# Nanobody mutations against a dioxygenase ferredoxin subunit

The target was the ferredoxin subunit of 3-phenylpropionate/cinnamic acid dioxygenase, or possibly one domain of it.

Target sequence: MRYVVGAVSDLPPGSSTIVYPDKVKSGIGVFNVEGQFYALKNTCPHMGGPLCKGKVRGTSQAELPADRLPEMHWVRDGEIVACPWHHWEFEIKTGRTIFESKQKVRSYPVKVESPEELERLKAGVETVPVTIEGATVVLEV

Starting nanobody, numbered sequentially along the chain: EVQLVESGGGVVQPGGSLRLSCVASRISLRYDNMAWYRQTPGNQRDWLATITSYDRTYYADSVKGRFTVSRDNAKNTVYLQMNSLRPEDTALYYCRDLNYDYWGQGTLVTVSS

Computed backbone of the complex, before any changes:
Amino acid sequence: MRYVVGAVSDLPPGSSTIVYPDKVKSGIGVFNVEGQFYALKNTCPHMGGPLCKGKVRGTSQAELPADRLPEMHWVRDGEIVACPWHHWEFEIKTGRTIFESKQKVRSYPVKVESPEELERLKAGVETVPVTIEGATVVLEV
Amino acid sequence: EVQLVESGGGVVQPGGSLRLSCVASRISLRYDNMAWYRQTPGNQRDWLATITSYDRTYYADSVKGRFTVSRDNAKNTVYLQMNSLRPEDTALYYCRDLNYDYWGQGTLVTVSS
């Protein structure tokens, strides 16, 4: 089933939004990572927190040079979402934790469709935006 | 209660420069991703630039190389430096807090001889 999220222009790089399709009451977060869209279930596998209400950010990485003390760098900005309850960090592109844990958040397919493609698909679309005139972000639930 | 206030708009000749400011009140921008948009009459708002809370920047192709977004967390302010301005840059310019979807009221930029 397809769910219309919104116009591409409303979801610029570095942004996200949460939508609530009937089949997924907890919601699905839709993220723009450097021009590409990804979607994750809004349920943190740790304790059930609203993962996608967390901030989109980077993470720290140590540089371990042989001839001096380790240095910490901020890396992968825009690629990580941190659950607001206990700050578990998840890769937006894959739904995997950045820890050595095997835990993962469910991912959903996302497509960008023209207004013409959207018209051809409207029988299978859960919502139809009234004001979208350009390219549209469509989620497959 | 929360307000984003843009300023720095005005009238400038083609090829000129302007620096827009967006000052927030009653919310800290320190950990927020911020964006600039513009709008001409009868059209939807166009995204121009994003700056993340860690100063990573993104630009629309139409302004890349001419506009620079920056932030000053001590002043709770985001800036848009606009260089090499063209008549088609004439618009109402808005800042947006991407985390909470707050918008300012806009500042008008007019590029004409």

Every structure and every effect on binding described here was a computer prediction, plausible perhaps, but never measured.

Trial 1. Tyr31Arg+Tyr54Arg replaced two aromatic residues of the starting design, the first parent. In CDR1, Tyr31 lay against the target's Lys55 and formed a backbone hydrogen bond with it; in CDR2, Tyr54 rested on the target's Trp74 and Asp77. The pair was predicted to be very harmful, and no reliable binding pose emerged. Arginine at 31 may have been repelled by the lysine, or the flat ring at 54 may have been missed.

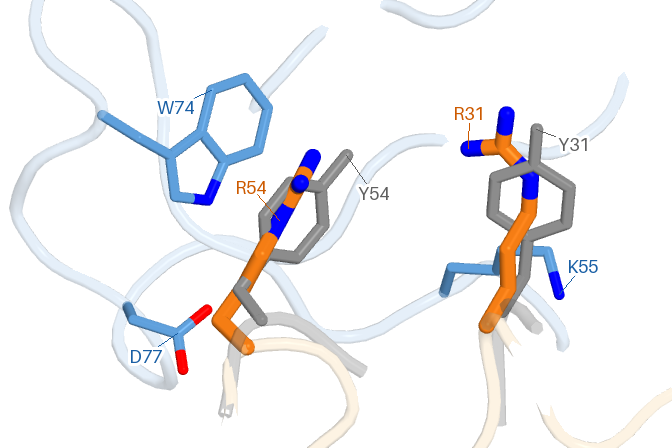
Tyr31Arg+Tyr54Arg near the target's Lys55, Trp74 and Asp77, with old side chains in gray, new ones in orange and target residues in blue. The close-ups each come from a single predicted structure, whose polar contacts are dashed; the text counts only contacts that most of the models share.

Trial 2. Thr52Gly+Arg56Tyr altered two CDR2 residues that faced acidic groups. Thr52 hydrogen-bonded to the target's Asp77, and Arg56 formed a salt bridge with the target's Glu34. The variant was far inferior by the score and could not be placed with confidence. Glycine has no side chain and tyrosine no positive charge, so both acids had presumably lost a partner.

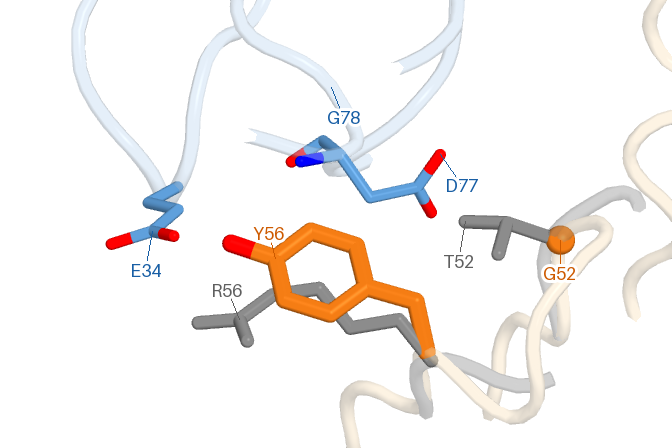
Thr52Gly+Arg56Tyr laid onto the parent's pose, with the target's Glu34, Asp77 and Gly78.

Trial 3. Next came Thr50Tyr+Tyr100Glu. Thr50 in CDR2 hydrogen-bonded to the backbone of the target's Pro13, while Tyr100 in CDR3 only grazed the target's Lys55. These mutations were predicted to impair binding severely, leaving the pose uncertain. A tyrosine ring may not have fitted where the short threonine approached the target's main chain, although the glutamate could also have contributed.

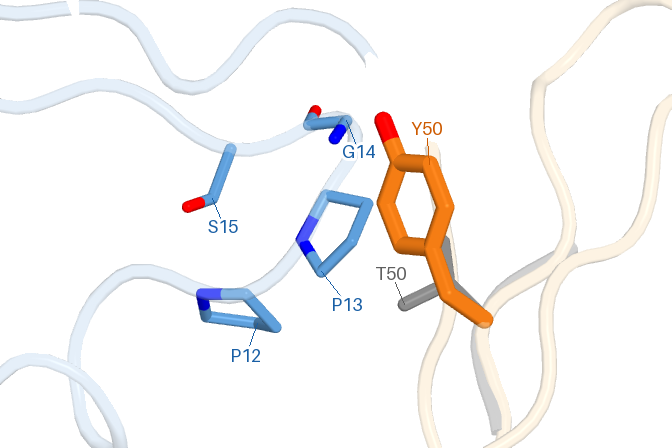
Thr50Tyr laid onto the parent's pose, beside target residues Pro12 to Ser15.

Trial 4. Tyr31Thr+Asn99Gln changed two neighbors of the target's Lys55: Tyr31, with its packing and backbone hydrogen bond, and Asn99 in CDR3, which made only glancing contact. The combination was predicted to improve binding and became the parent. Thr31 still lay against Lys55 and hydrogen-bonded to it, while Gln99 packed against the same lysine and bonded to the backbone of the target's Lys53. Glutamine's extra methylene probably supplied the reach, but the two mutations' contributions could not be separated.

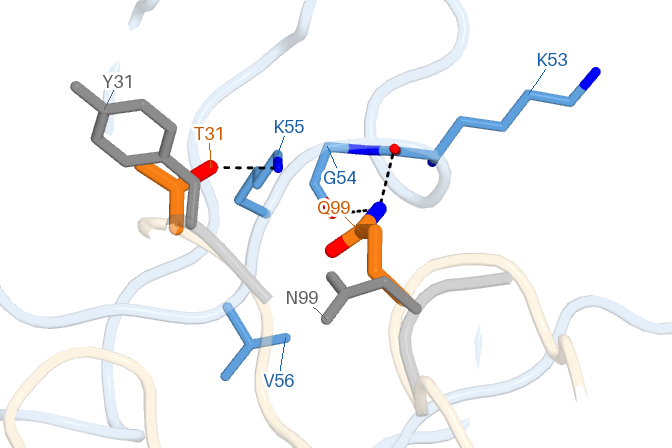
Tyr31Thr+Asn99Gln beside the target's Lys53, Gly54, Lys55 and Val56.

Trial 5. Arg56Tyr+Tyr58Gln acted on CDR2, where Arg56 paired with the target's Glu34 and Tyr58 lay across the target's Pro13 and Glu34. By the score, the result was greatly inferior to the parent. No dependable pose was found. Aromatic rings pack well against proline, so the variant may have given up a good nonpolar contact along with its salt bridge.

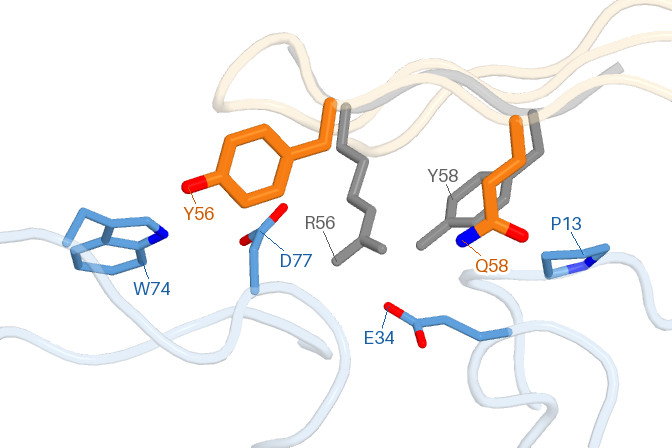
Arg56Tyr+Tyr58Gln with the target's Pro13, Glu34, Trp74 and Asp77.

Trial 6. Asp32His+Gln99Asn involved Asp32 in CDR1, which formed a salt bridge with the target's Lys55, and Gln99, which contacted the target's Lys55 and Lys53 backbone. The pair was predicted to be strongly harmful. Neither new residue held a consistent contact, although the binder's Tyr54 gained packing against the target's Asp77. Removing the negative charge while shortening residue 99 probably left too little hold around Lys55.

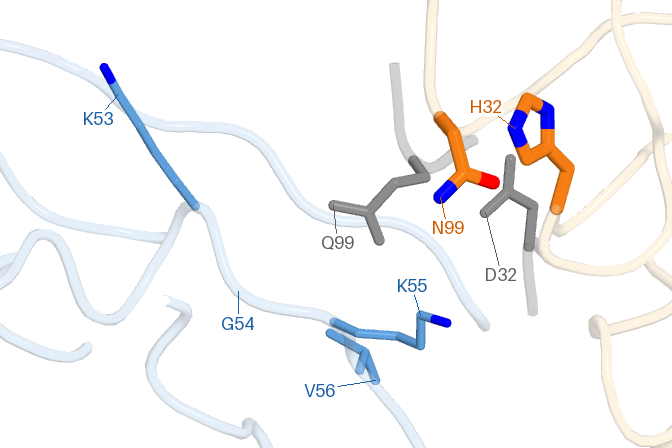
Asp32His+Gln99Asn near target residues Lys53 to Val56.

Trial 7. Thr52Leu+Gln99Arg replaced the threonine bonded to the target's Asp77 and the glutamine that touched the target's Lys53 and Lys55. This was predicted to be helpful, and the variant became the parent. Leu52 packed against Asp77, while Arg99 stayed against Lys55 and hydrogen-bonded to the backbone of the target's Gly54. The binder's Tyr54 gained packing and a hydrogen bond at the target's Gly58, plus a backbone hydrogen bond to Asp77. Meanwhile, Thr31 lost its packing on Lys55 and Asp32 lost its salt bridge. A better-seated CDR2 may have outweighed those losses, though neither mutation was tested alone.

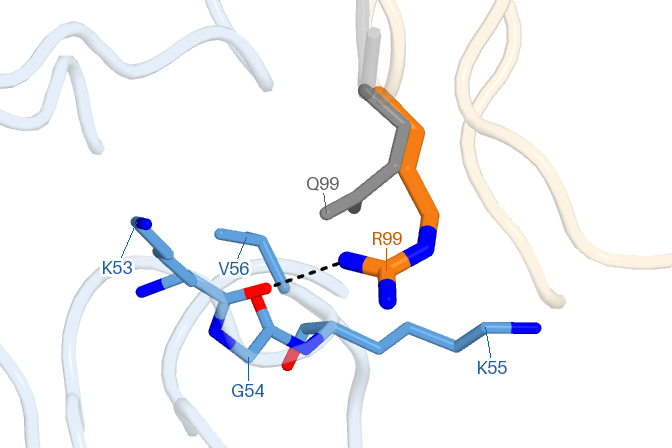
Gln99Arg alongside the target's Lys53, Gly54, Lys55 and Val56.

Trial 8. In Arg56Ser+Leu98Tyr, one side chain shrank and another grew. Arg56 packed against the target's Glu34 and Asp77 besides making its salt bridge, and Leu98 in CDR3 sat on the target's Pro12 and Ser15. Binding was predicted to be badly impaired, with no convincing pose. Serine offered neither arginine's length nor its charge, and tyrosine may have been too bulky for leucine's place.

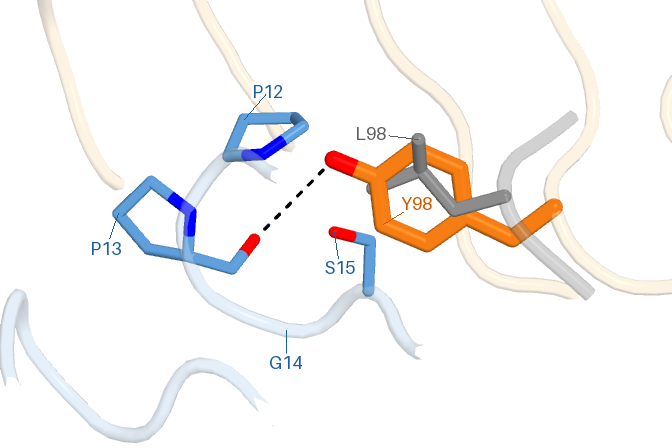
Leu98Tyr next to target residues Pro12 to Ser15.

Trial 9. Arg30Asn+Arg96Lys exchanged two arginines. Arg30 in CDR1 merely brushed the target's Lys55, whereas Arg96 in CDR3 hydrogen-bonded to the backbone of the target's Asp10. The variant was far inferior by the score. Neither replacement made a lasting contact. The binder's Asp32 regained its salt bridge, but framework Tyr37 lost its bond to the target's Ser9 backbone, and Leu98 traded the target's Pro12 for Gly14. Lysine perhaps could not reproduce arginine's hydrogen-bond geometry, letting this edge of the interface slip.

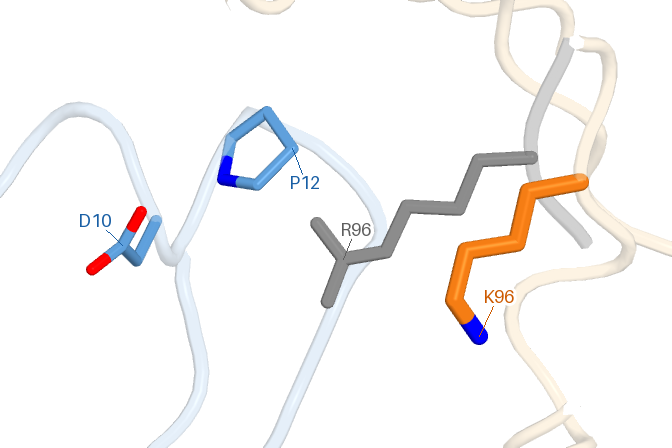
Arg96Lys with the target's Asp10 and Pro12.

Trial 10. Leu52Ala+Tyr58Arg changed two packing residues in CDR2: Leu52, against the target's Asp77, and Tyr58, against the target's Pro13 and Glu34. The mutations were predicted to be very harmful, and the complex had no trustworthy arrangement. Alanine may have left a gap, and any attraction between arginine and Glu34 apparently did not make up for the lost packing.

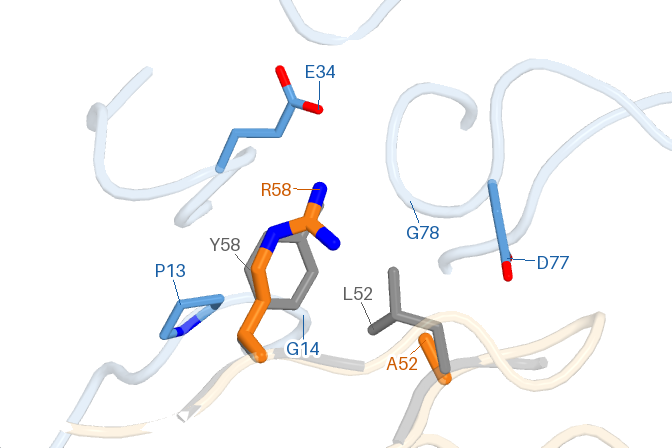
Leu52Ala+Tyr58Arg laid onto the parent's pose, with the target's Pro13, Glu34 and Asp77.

Trial 11. Leu52Glu+Tyr58His revisited the same leucine, on the target's Asp77, and the same tyrosine, on the target's Pro13 and Glu34. This pair was predicted to impair binding heavily. Again the nanobody could not be positioned reliably. Glutamate would have put one negative charge beside another, and histidine's smaller, more polar ring may have covered the proline less well.

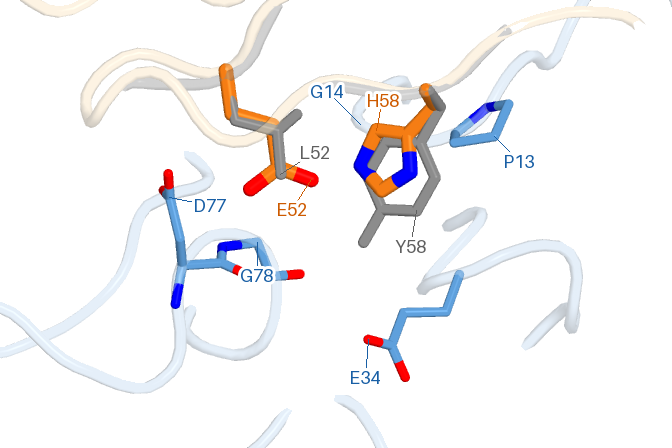
Leu52Glu+Tyr58His laid onto the parent's pose, near the target's Pro13, Glu34 and Asp77.

Trial 12. Ser28Asp+Leu52Thr combined a mutation at CDR1's Ser28, which had no consistent target contact, with a reversal of the leucine lying on the target's Asp77. The score placed it far below the parent. Thr52 recovered its hydrogen bond to Asp77, and Asp28 made no stable contact. Three other hydrogen bonds disappeared, from the binder's Thr31, Asn33 and Tyr54 to the target's Lys55, Val56 and Gly58, respectively. Leucine may have helped seat the loops, but threonine had served in earlier parents, and Asp28 could have disturbed CDR1.

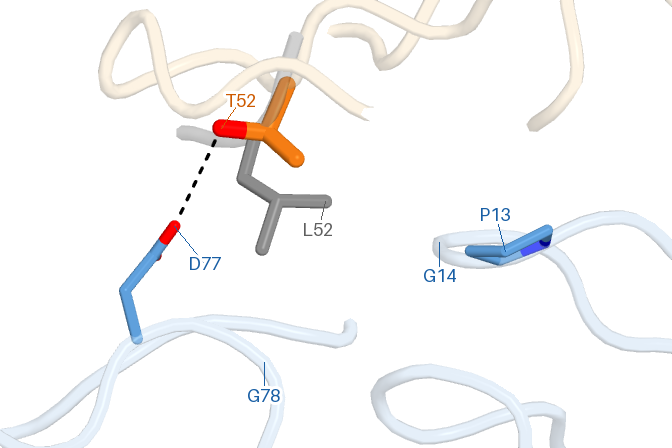
Leu52Thr with the target's Pro13, Gly14, Asp77 and Gly78.

Trial 13. Asn33Ile+Ser53Asp replaced two small polar residues. Asn33 in CDR1 hydrogen-bonded to the backbones of the target's Gly14 and Val56, while Ser53 in CDR2 lightly touched the target's Val56, Arg57 and Asp77. The predicted harm was large, and no credible pose remained. Isoleucine's side chain cannot form the bonds that linked those two target segments, and the new aspartate may have been repelled by Asp77.

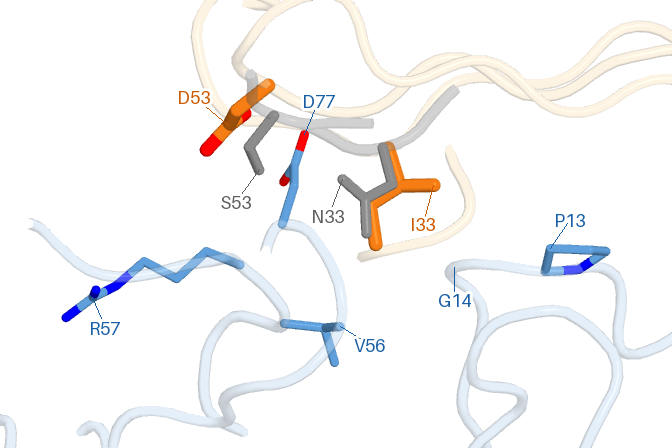
Asn33Ile+Ser53Asp laid onto the parent's pose, with the target's Gly14, Val56, Arg57 and Asp77.

Trial 14. Thr50Trp+Arg56Tyr put aromatic rings in place of Thr50, bonded to the target's Pro13 backbone, and Arg56, which contacted the target's Glu34 and Asp77. The variant was greatly inferior by the score, and its placement was uncertain. As in trial 3, a large ring at 50 may have crowded the target's loop, but the simultaneous loss of the salt bridge offered another explanation.

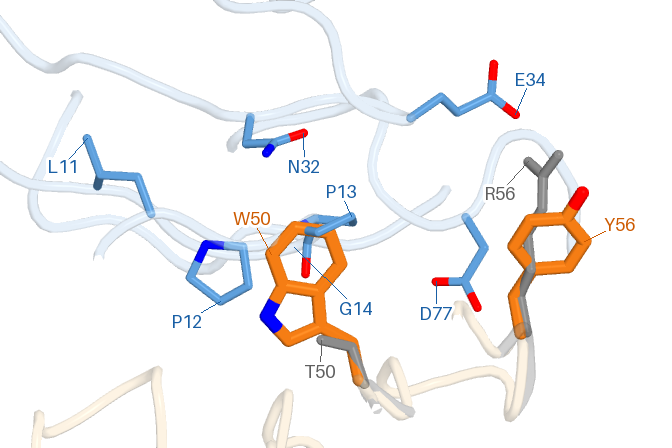
Thr50Trp+Arg56Tyr laid onto the parent's pose, with the target's Pro12, Pro13, Glu34 and Asp77.

Trial 15. Leu52Arg+Arg96Lys altered the leucine against the target's Asp77 and the arginine bonded to the target's Asp10 backbone. Together they were predicted to impair binding sharply, without yielding a clear pose. Although arginine complements Asp77 in charge, it may have been too long for the site. Lys96 had also featured in the decline in trial 9, so either mutation could have been responsible.

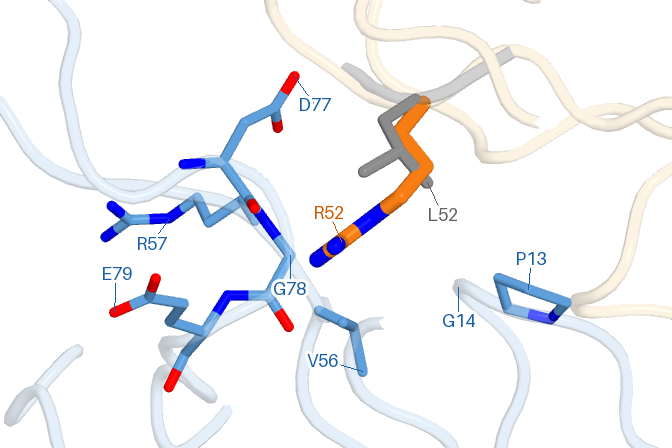
Leu52Arg laid onto the parent's pose, among the target's Pro13, Val56, Arg57, Asp77 and Glu79.

Trial 16. Arg56Lys+Tyr58Arg placed two basic residues where Arg56 had paired with the target's Glu34 and Tyr58 had covered the target's Pro13 and Glu34. This was predicted to be severely harmful. No pose was well supported, suggesting that positive charge was not enough here: arginine's broad guanidinium group at 56, the ring at 58, or both probably mattered.

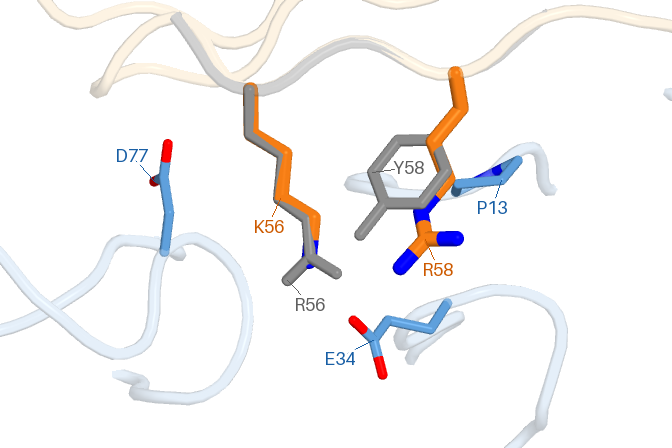
Arg56Lys+Tyr58Arg laid onto the parent's pose, beside the target's Pro13, Glu34 and Asp77.

Trial 17. Leu52His+Arg56Lys changed two residues that packed against the target's Asp77, the second also forming the salt bridge with the target's Glu34. The variant was far inferior by the score and had no reliable pose. Histidine's rigid ring may have fitted poorly in leucine's place, and lysine may have been unable to engage both acidic residues.

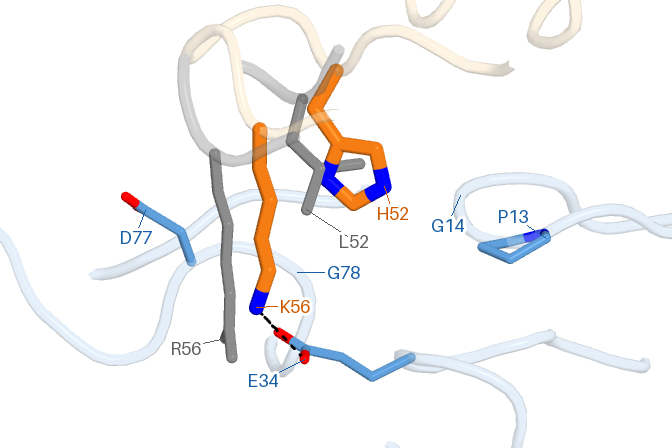
Leu52His+Arg56Lys with the target's Pro13, Gly14, Glu34, Asp77 and Gly78.

The best design was therefore the one from trial 7, carrying Tyr31Thr+Thr52Leu+Asn99Arg relative to the start. It was predicted to bind far better than the starting nanobody, although confidence in its modelled interface was only moderate.

Final sequence: EVQLVESGGGVVQPGGSLRLSCVASRISLRTDNMAWYRQTPGNQRDWLATILSYDRTYYADSVKGRFTVSRDNAKNTVYLQMNSLRPEDTALYYCRDLRYDYWGQGTLVTVSS

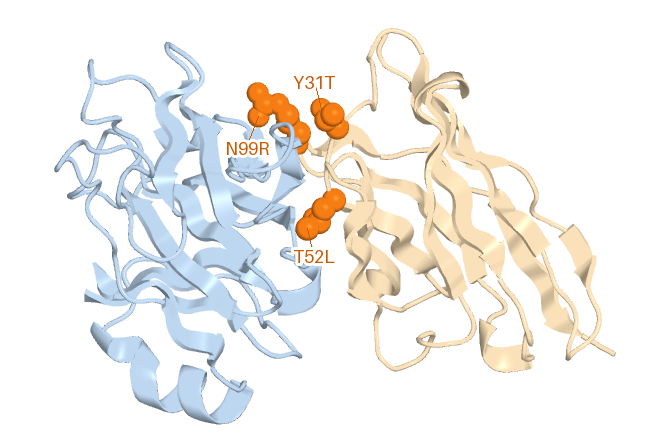
The whole final complex, with the target in pale blue, the binder in pale orange and the side chains that differ from the start as orange spheres.

Because mutations always came in pairs, the preferences at single positions remained inferences. Along the target's Ser9 to Ser15 stretch, the predictions favored side chains that could hydrogen-bond to the main chain: the binder's Tyr37 to Ser9, Arg96 to Asp10, the compact Thr50 to Pro13, and Asn33 to Gly14 as well as the more distant Val56. The binder's Trp47, Tyr58 and Leu98 supplied aromatic and aliphatic cover for the target's Pro12 and Pro13.

Around the target's Glu34 and Asp77, the favored binder had arginine at 56 for charge and packing, a medium-sized nonpolar leucine at 52, and tyrosine at 54 reaching the target's Gly58 and Trp74. Near the target's Lys55, it had a small hydrogen-bonding threonine at 31 and a long side chain at 99 that could pack against the lysine and reach the neighboring backbone. A salt bridge to that lysine appeared dispensable.

The predictions argued against variants with large rings at binder positions 50 or 98, tiny, charged or histidine side chains at 52, or replacements for Asn33, Arg56, Tyr58 or Arg96. Even swapping arginine for lysine appeared only in much poorer variants, so the models seemed to favor matching shape and hydrogen-bond geometry over matching charge alone.